# Designing a minibinder for a streptococcal DUF1492 protein

The target is a DUF1492 domain-containing protein from Streptococcus.

Target sequence: MSKAYDILNELKMLTPYIQSLEDEREQLRASLLTSPKISDMKVAGGIKRNVDDSYISMLGIDEELEAALKRKRELTGLLKQLPHEEGLVLRMAFINRYSEYEIRDRLRIGRNRYYQLKKGGIKMLDEILLGGTN

Starting minibinder: SFSDEDKKYARIATRFGRAALNGRLARLFPSPDGSAAMISLFDFVMNAMISKIKDPELRALLEKQQEEVKAVLEERAKQ

Every structure and binding outcome here is a computed prediction, not a measurement.

## Helices 1 and 3

The first candidate makes the substitutions K8→F and F44→Q, and their predicted effect is to weaken binding sharply against the reference, for now the starting design. There, K8 on helix 1 rests against the target's I56 and L59, while F44 on helix 3 covers its A67, K70, R71 and E74. The candidate cannot be placed reliably. Trading that broad ring for a polar amide is a plausible cost, though either change could be responsible.

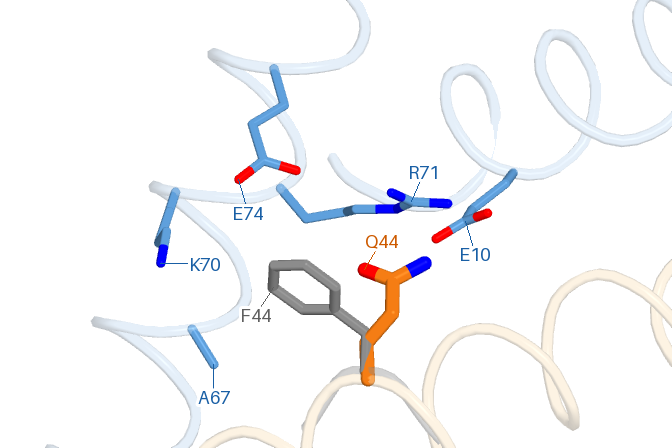
F44→Q overlaid on the earlier pose near target A67, K70, R71 and E74, with the old side chain gray, the new one orange and target residues blue. In every panel, a dashed line is a polar contact in that particular model; some don't hold up in repeat predictions, and the text doesn't count them.

With R15→Y and S40→T, the candidate is expected to bind far more weakly than the reference. R15 touches the target's I56 and hydrogen-bonds to its S57, and S40 hydrogen-bonds to its E10. Both replacements could still form hydrogen bonds, but with different geometry, and no dependable pose emerges.

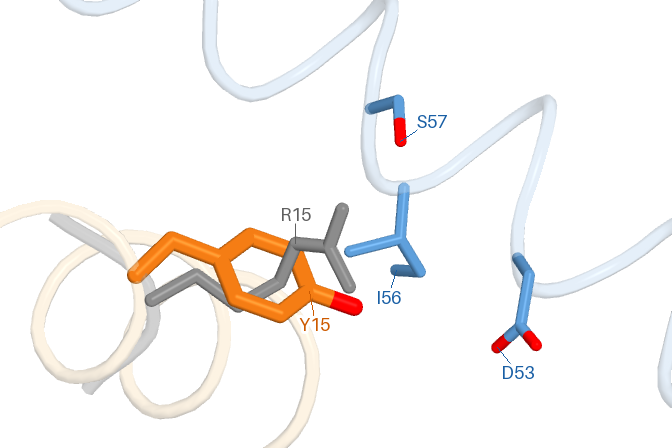
R15→Y overlaid on the earlier pose near target D53, I56 and S57.

From what the model says, F16→L with A37→K likely diminishes binding greatly. F16 lies against the target's E64, and the small A37 fits against its N9 and E10. The new pose is uncertain, but lysine may be too long for that spot, even with an acid nearby.

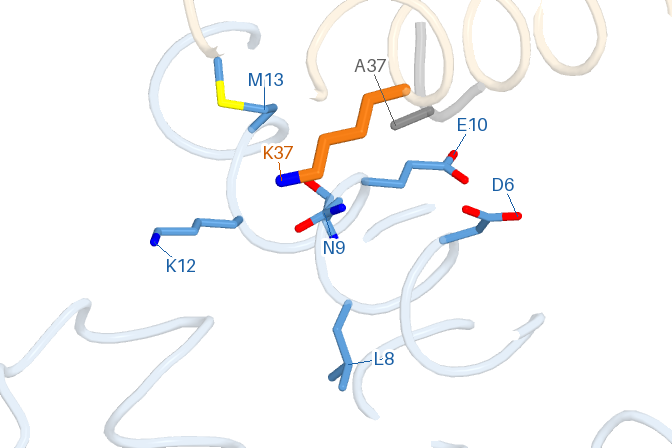
A37→K overlaid on the earlier pose near target N9, E10 and M13.

## The face of helix 1

What R11→P and R15→F do to predicted binding is weaken it severely. R11 forms a salt bridge with the target's D53 and leans on its I56. Proline has no charge and tends to break helices, while phenylalanine cannot make R15's hydrogen bond. Either could explain why the model finds no convincing complex.

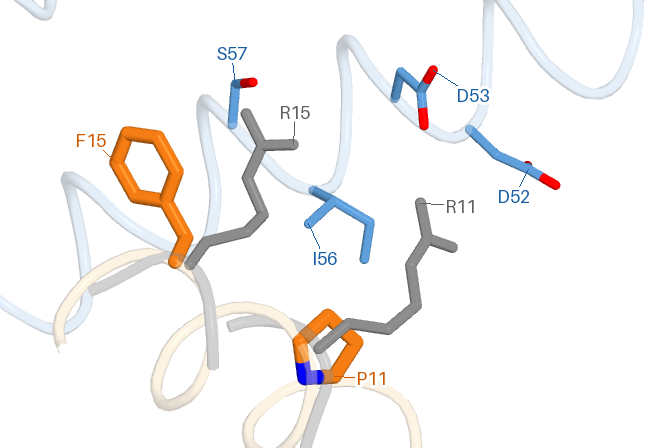
R11→P and R15→F overlaid on the earlier pose near target D52, D53, I56 and S57.

Next come K8→V and Y9→M, and this candidate is predicted to bind much more weakly than the reference. Its pose is unresolved. Short, branched valine may not reach the target's I56 and L59 as lysine does, and methionine replaces the ring that lies against its E63.

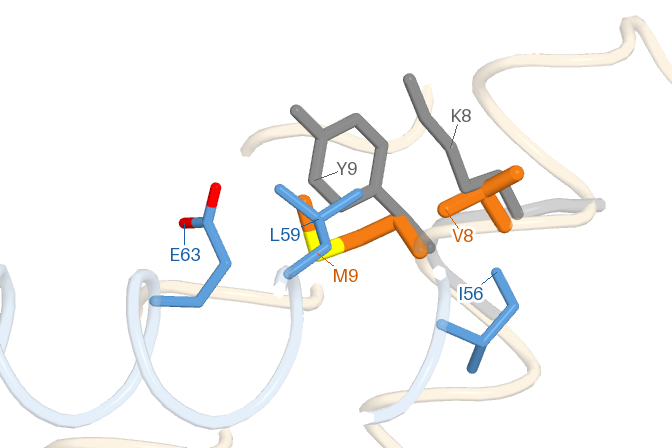
K8→V and Y9→M overlaid on the earlier pose near target I56, L59 and E63.

According to the model, R11→A with A36→F likely cuts binding sharply. A11 loses the salt bridge to the target's D53 and only grazes its I56. On helix 3, F36 turns a glancing touch on the target's D6 into a fuller contact. That gain apparently cannot offset the loss, which suggests the arginine matters.

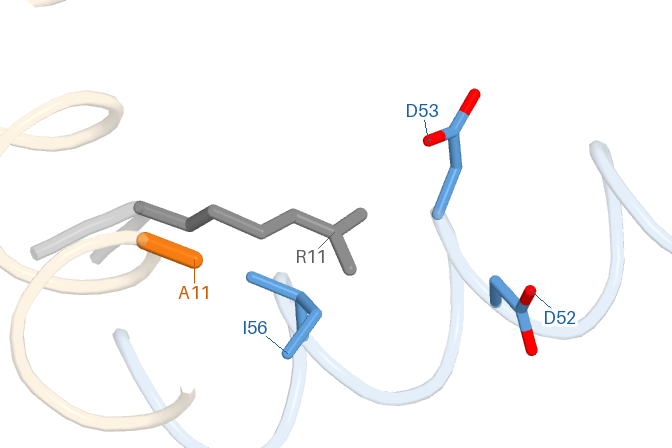
R11→A beside target D52, D53 and I56.

The computed effect of K8→R and Y9→F is to strengthen binding, and this candidate becomes the reference. R8 stays on the target's I56, though not L59 in this pose, and F9 still lies against its E63. The pair keeps a long basic side chain and a ring, and the contacts do not explain the gain.

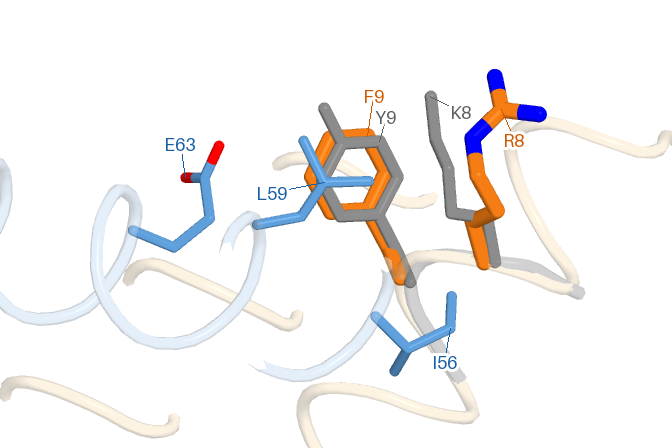
K8→R and Y9→F beside target I56, L59 and E63.

## Helix 3 and its neighbors

Carrying F9→L and L41→E, the next candidate is modelled as far weaker than the reference, with no reliable pose. Besides shrinking the side chain at the target's E63, it puts a charge where L41 nestles against the target's L14 and Y17. Burying an acid on that hydrophobic patch would probably be costly.

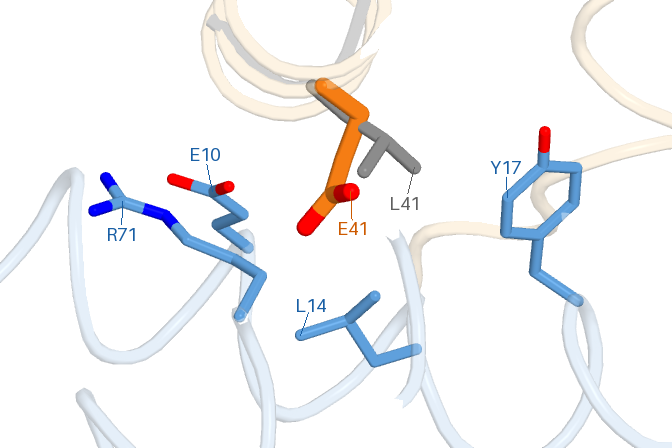
L41→E overlaid on the earlier pose near target E10, L14 and Y17.

The model suggests that F16→V with L41→F greatly diminishes binding, and it cannot settle on a pose. Position 41 stays hydrophobic, but a ring may crowd the target's L14 and Y17. Valine also offers the target's E64 less surface than F16 does. Both positions change again alongside another edit, so neither can be blamed alone.

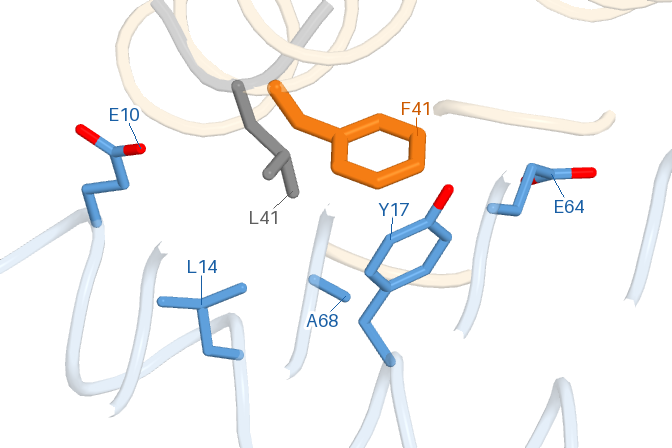
L41→F overlaid on the earlier pose near target E10, L14 and Y17.

What G34→F and F44→Y do to predicted binding is strengthen it, and both are carried into the new reference. G34 has no steady contact, whereas F34 reaches the target's N9 and M13. Y44 gives up the target's K70 but keeps A67, R71 and E74, and adds a hydrogen bond to E74. The extra buried surface and the hydroxyl could both contribute.

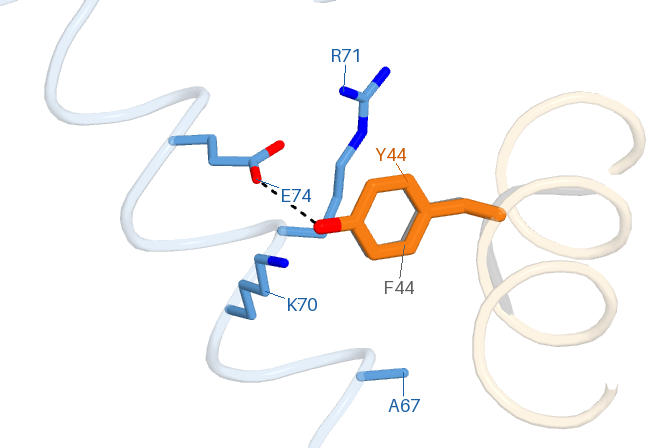
F44→Y beside target A67, K70, R71 and E74.

With F9→L, M49→I and K78→A, the candidate is expected to bind far more weakly than the reference. F9 and M49 both lie against the target's E63, while K78 on helix 4 has no steady contact. No trustworthy pose results, perhaps because two side chains around the same glutamate change shape together.

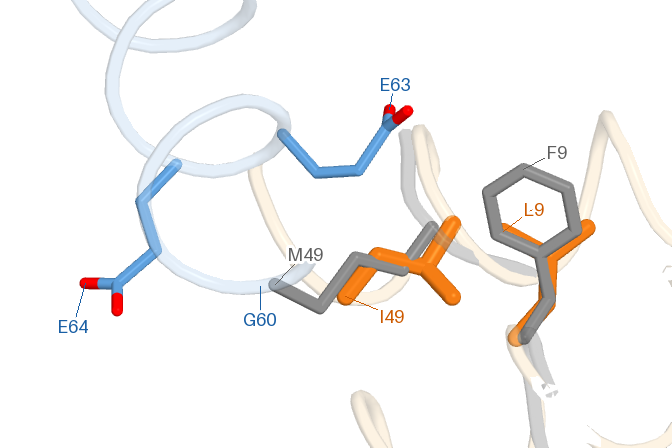
M49→I and F9→L overlaid on the earlier pose near target G60, E63 and E64.

By the model's account, R24→K, A37→G and Y44→L likely diminish binding greatly, leaving the pose uncertain. R24 on helix 2 forms salt bridges with the target's E24 and E64, which lysine may struggle to span. Glycine removes the methyl group that meets the target's N9, E10 and M13, and leucine lacks Y44's ring and hydroxyl.

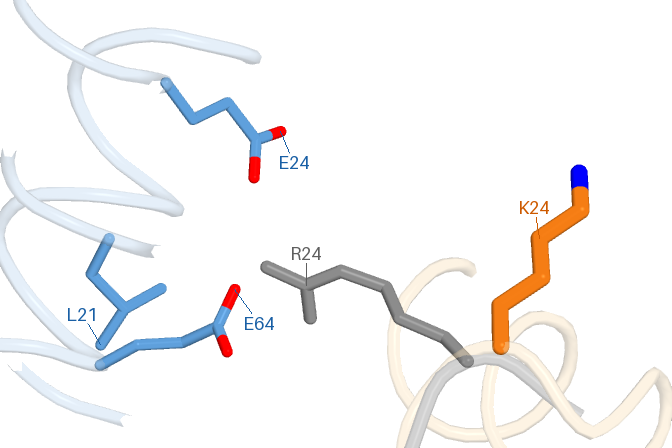
R24→K overlaid on the earlier pose near target L21, E24 and E64.

## Along helices 1 and 2

The predicted effect of R15→T and A36→K is to weaken binding. T15 loses the hydrogen bond to the target's S57 and makes no lasting contact, while K36 merely brushes its M1 and D6. The binder's R11 also loses a salt bridge it makes with the target's D52 in the reference, so the cost may extend beyond the substituted sites.

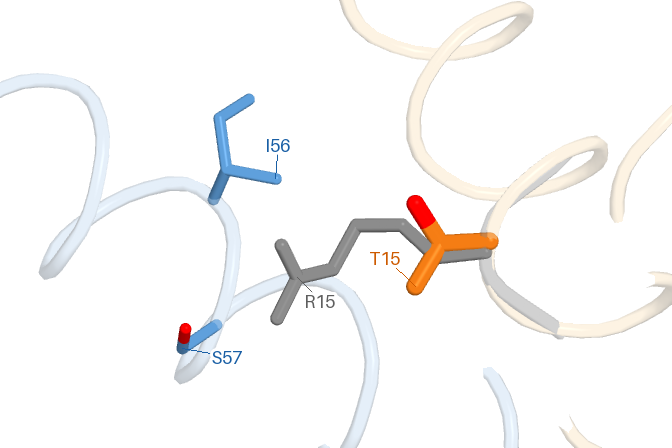
R15→T beside target I56 and S57.

A candidate with F9→L, R15→F and F29→Y is predicted to bind much more weakly than the reference. The original residues meet the target's E63, S57 and M13, respectively, and none of the replacements holds a steady contact. Losses at such separate sites suggest that the binder shifts as a whole.

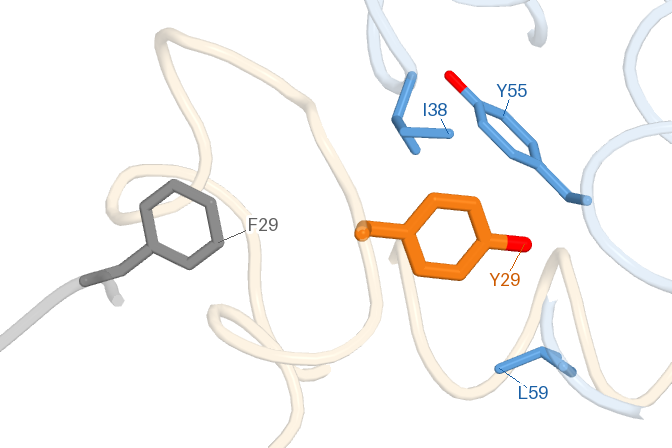
F29→Y with the old binder laid onto the new pose, near target I38, Y55 and L59.

From what the model says, R24→E with Y44→S likely reduces binding severely, and the complex is poorly defined. The binder now presents an acid to the target's E24 and E64, which should repel it. Serine keeps a hydroxyl but is probably too short to reach the target's E74 or cover its A67 and R71.

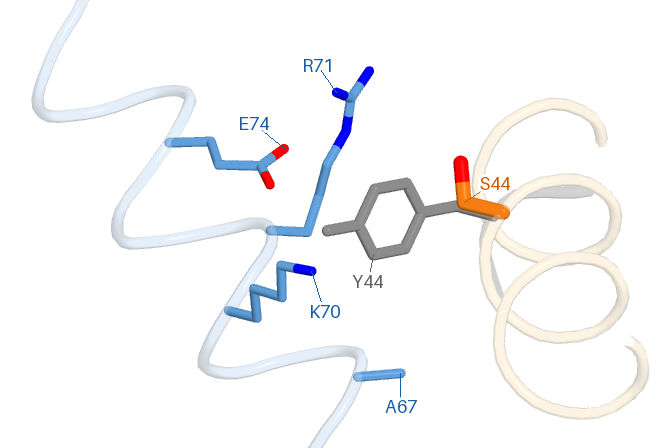
Y44→S overlaid on the earlier pose near target A67, K70, R71 and E74.

What R8→F and M38→V do to computed binding is weaken it drastically. R8 rests on the target's I56, and M38 on helix 3 rests on its M13. Without a firm pose the cause stays open: valine may fall short of M13, or position 8 may prefer a flexible side chain to a ring.

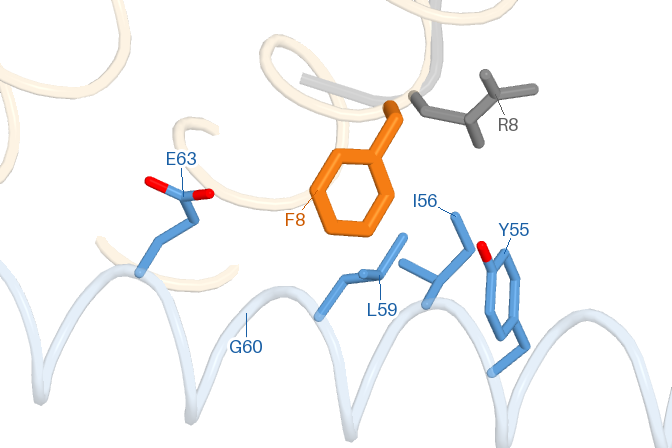
R8→F overlaid on the earlier pose near target Y55, I56 and L59.

With R8→E, F9→L and R15→N, the candidate and the reference are predicted to bind about equally, so the reference stays. E8 still lies on the target's I56, suggesting that reach matters more than charge here. L9 only skims the target's E63, and N15 loses the S57 hydrogen bond and just brushes I56. The binder's I12 and K52 gain packing against E63, which may compensate. F9→L and the loss of R15 are therefore unlikely to explain the earlier large drops by themselves.

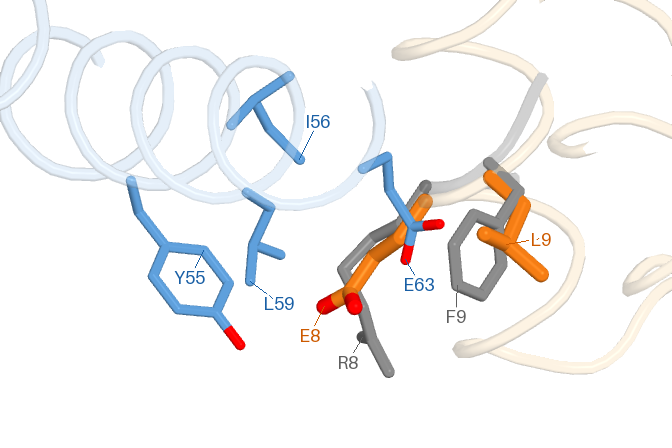
R8→E and F9→L beside target Y55, I56, L59 and E63.

## Around the target's first helix

The model indicates that S1→H, L28→F and F29→A together likely enhance binding, and this candidate becomes the reference. L28 touches the target's Y17 and S20, and F28 extends that coverage to M13 and P16. A29 still meets M13 and may leave room for the neighboring ring, while H1, like S1, has no steady contact. The binder's R24 also gains packing on the target's E64, and its D33 on the target's M1. F28 is a plausible contributor, but is not tested alone.

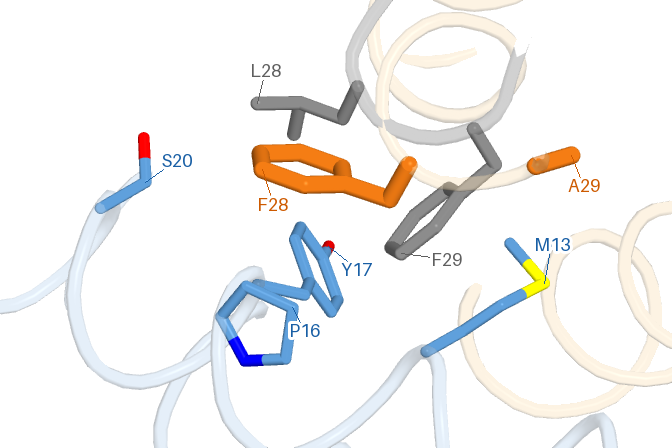
L28→F and F29→A beside target M13, P16, Y17 and S20.

The predicted effect of F9→L and A37→L is to weaken binding greatly, and no reliable pose is found. Since L9 is tolerated in one other combination, suspicion falls more on L37, which may not fit where alanine tucks against the target's N9 and E10.

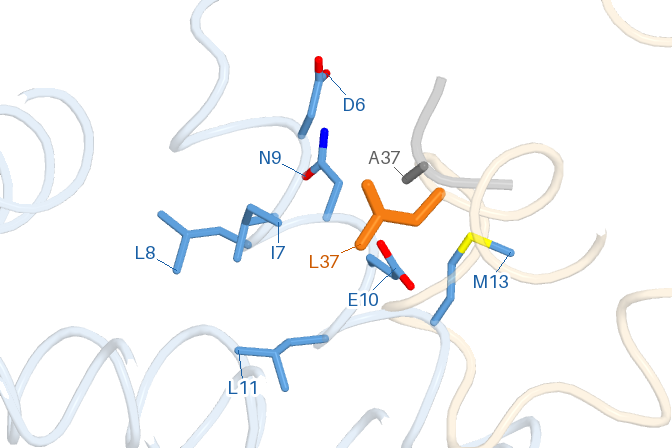
A37→L overlaid on the earlier pose near target N9, E10 and M13.

## What this target wants

The best design carries S1→H, K8→R, Y9→F, L28→F, F29→A, G34→F and F44→Y. It has a confidently modelled interface and is predicted to bind far better than the start.

Final sequence: HFSDEDKRFARIATRFGRAALNGRLARFAPSPDFSAAMISLFDYVMNAMISKIKDPELRALLEKQQEEVKAVLEERAKQ

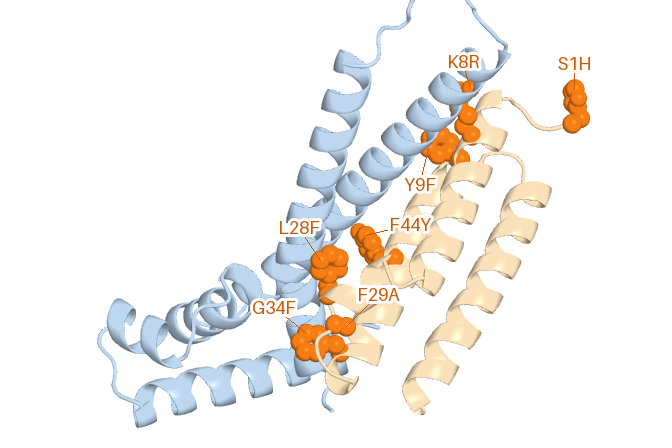
The final complex, with the target pale blue, the binder pale orange and side chains that differ from the start as orange spheres.

The predictions favor hydrophobic coverage of the target's first helix. The binder's F28, A29, F34 and M38 gather around target M13, while L25, F28 and L41 cover target Y17. Alanine at binder position 37 fits against target N9 and E10, and S40 hydrogen-bonds to E10.

They also favor basic side chains opposite the target's acids: R11 at D52 and D53, R24 at E24 and E64, and K52 at E63 and E66. Tyrosine at binder position 44 supplies a ring for target A67 and R71 and a hydroxyl for E74. Between these sites, the binder's I12, F16, V45 and M49 offer nonpolar surface to the target stretch from L59 to A67. A long, flexible side chain suits binder position 8, while F9 and R15 are favored but replaceable in one combination.

Because substitutions always come in groups, the cautions are inferences. The predictions argue against replacing the binder's R11 or R24, putting bulk or glycine at 37, a charge or ring at 41, or a nonaromatic residue at 44, and shrinking F16.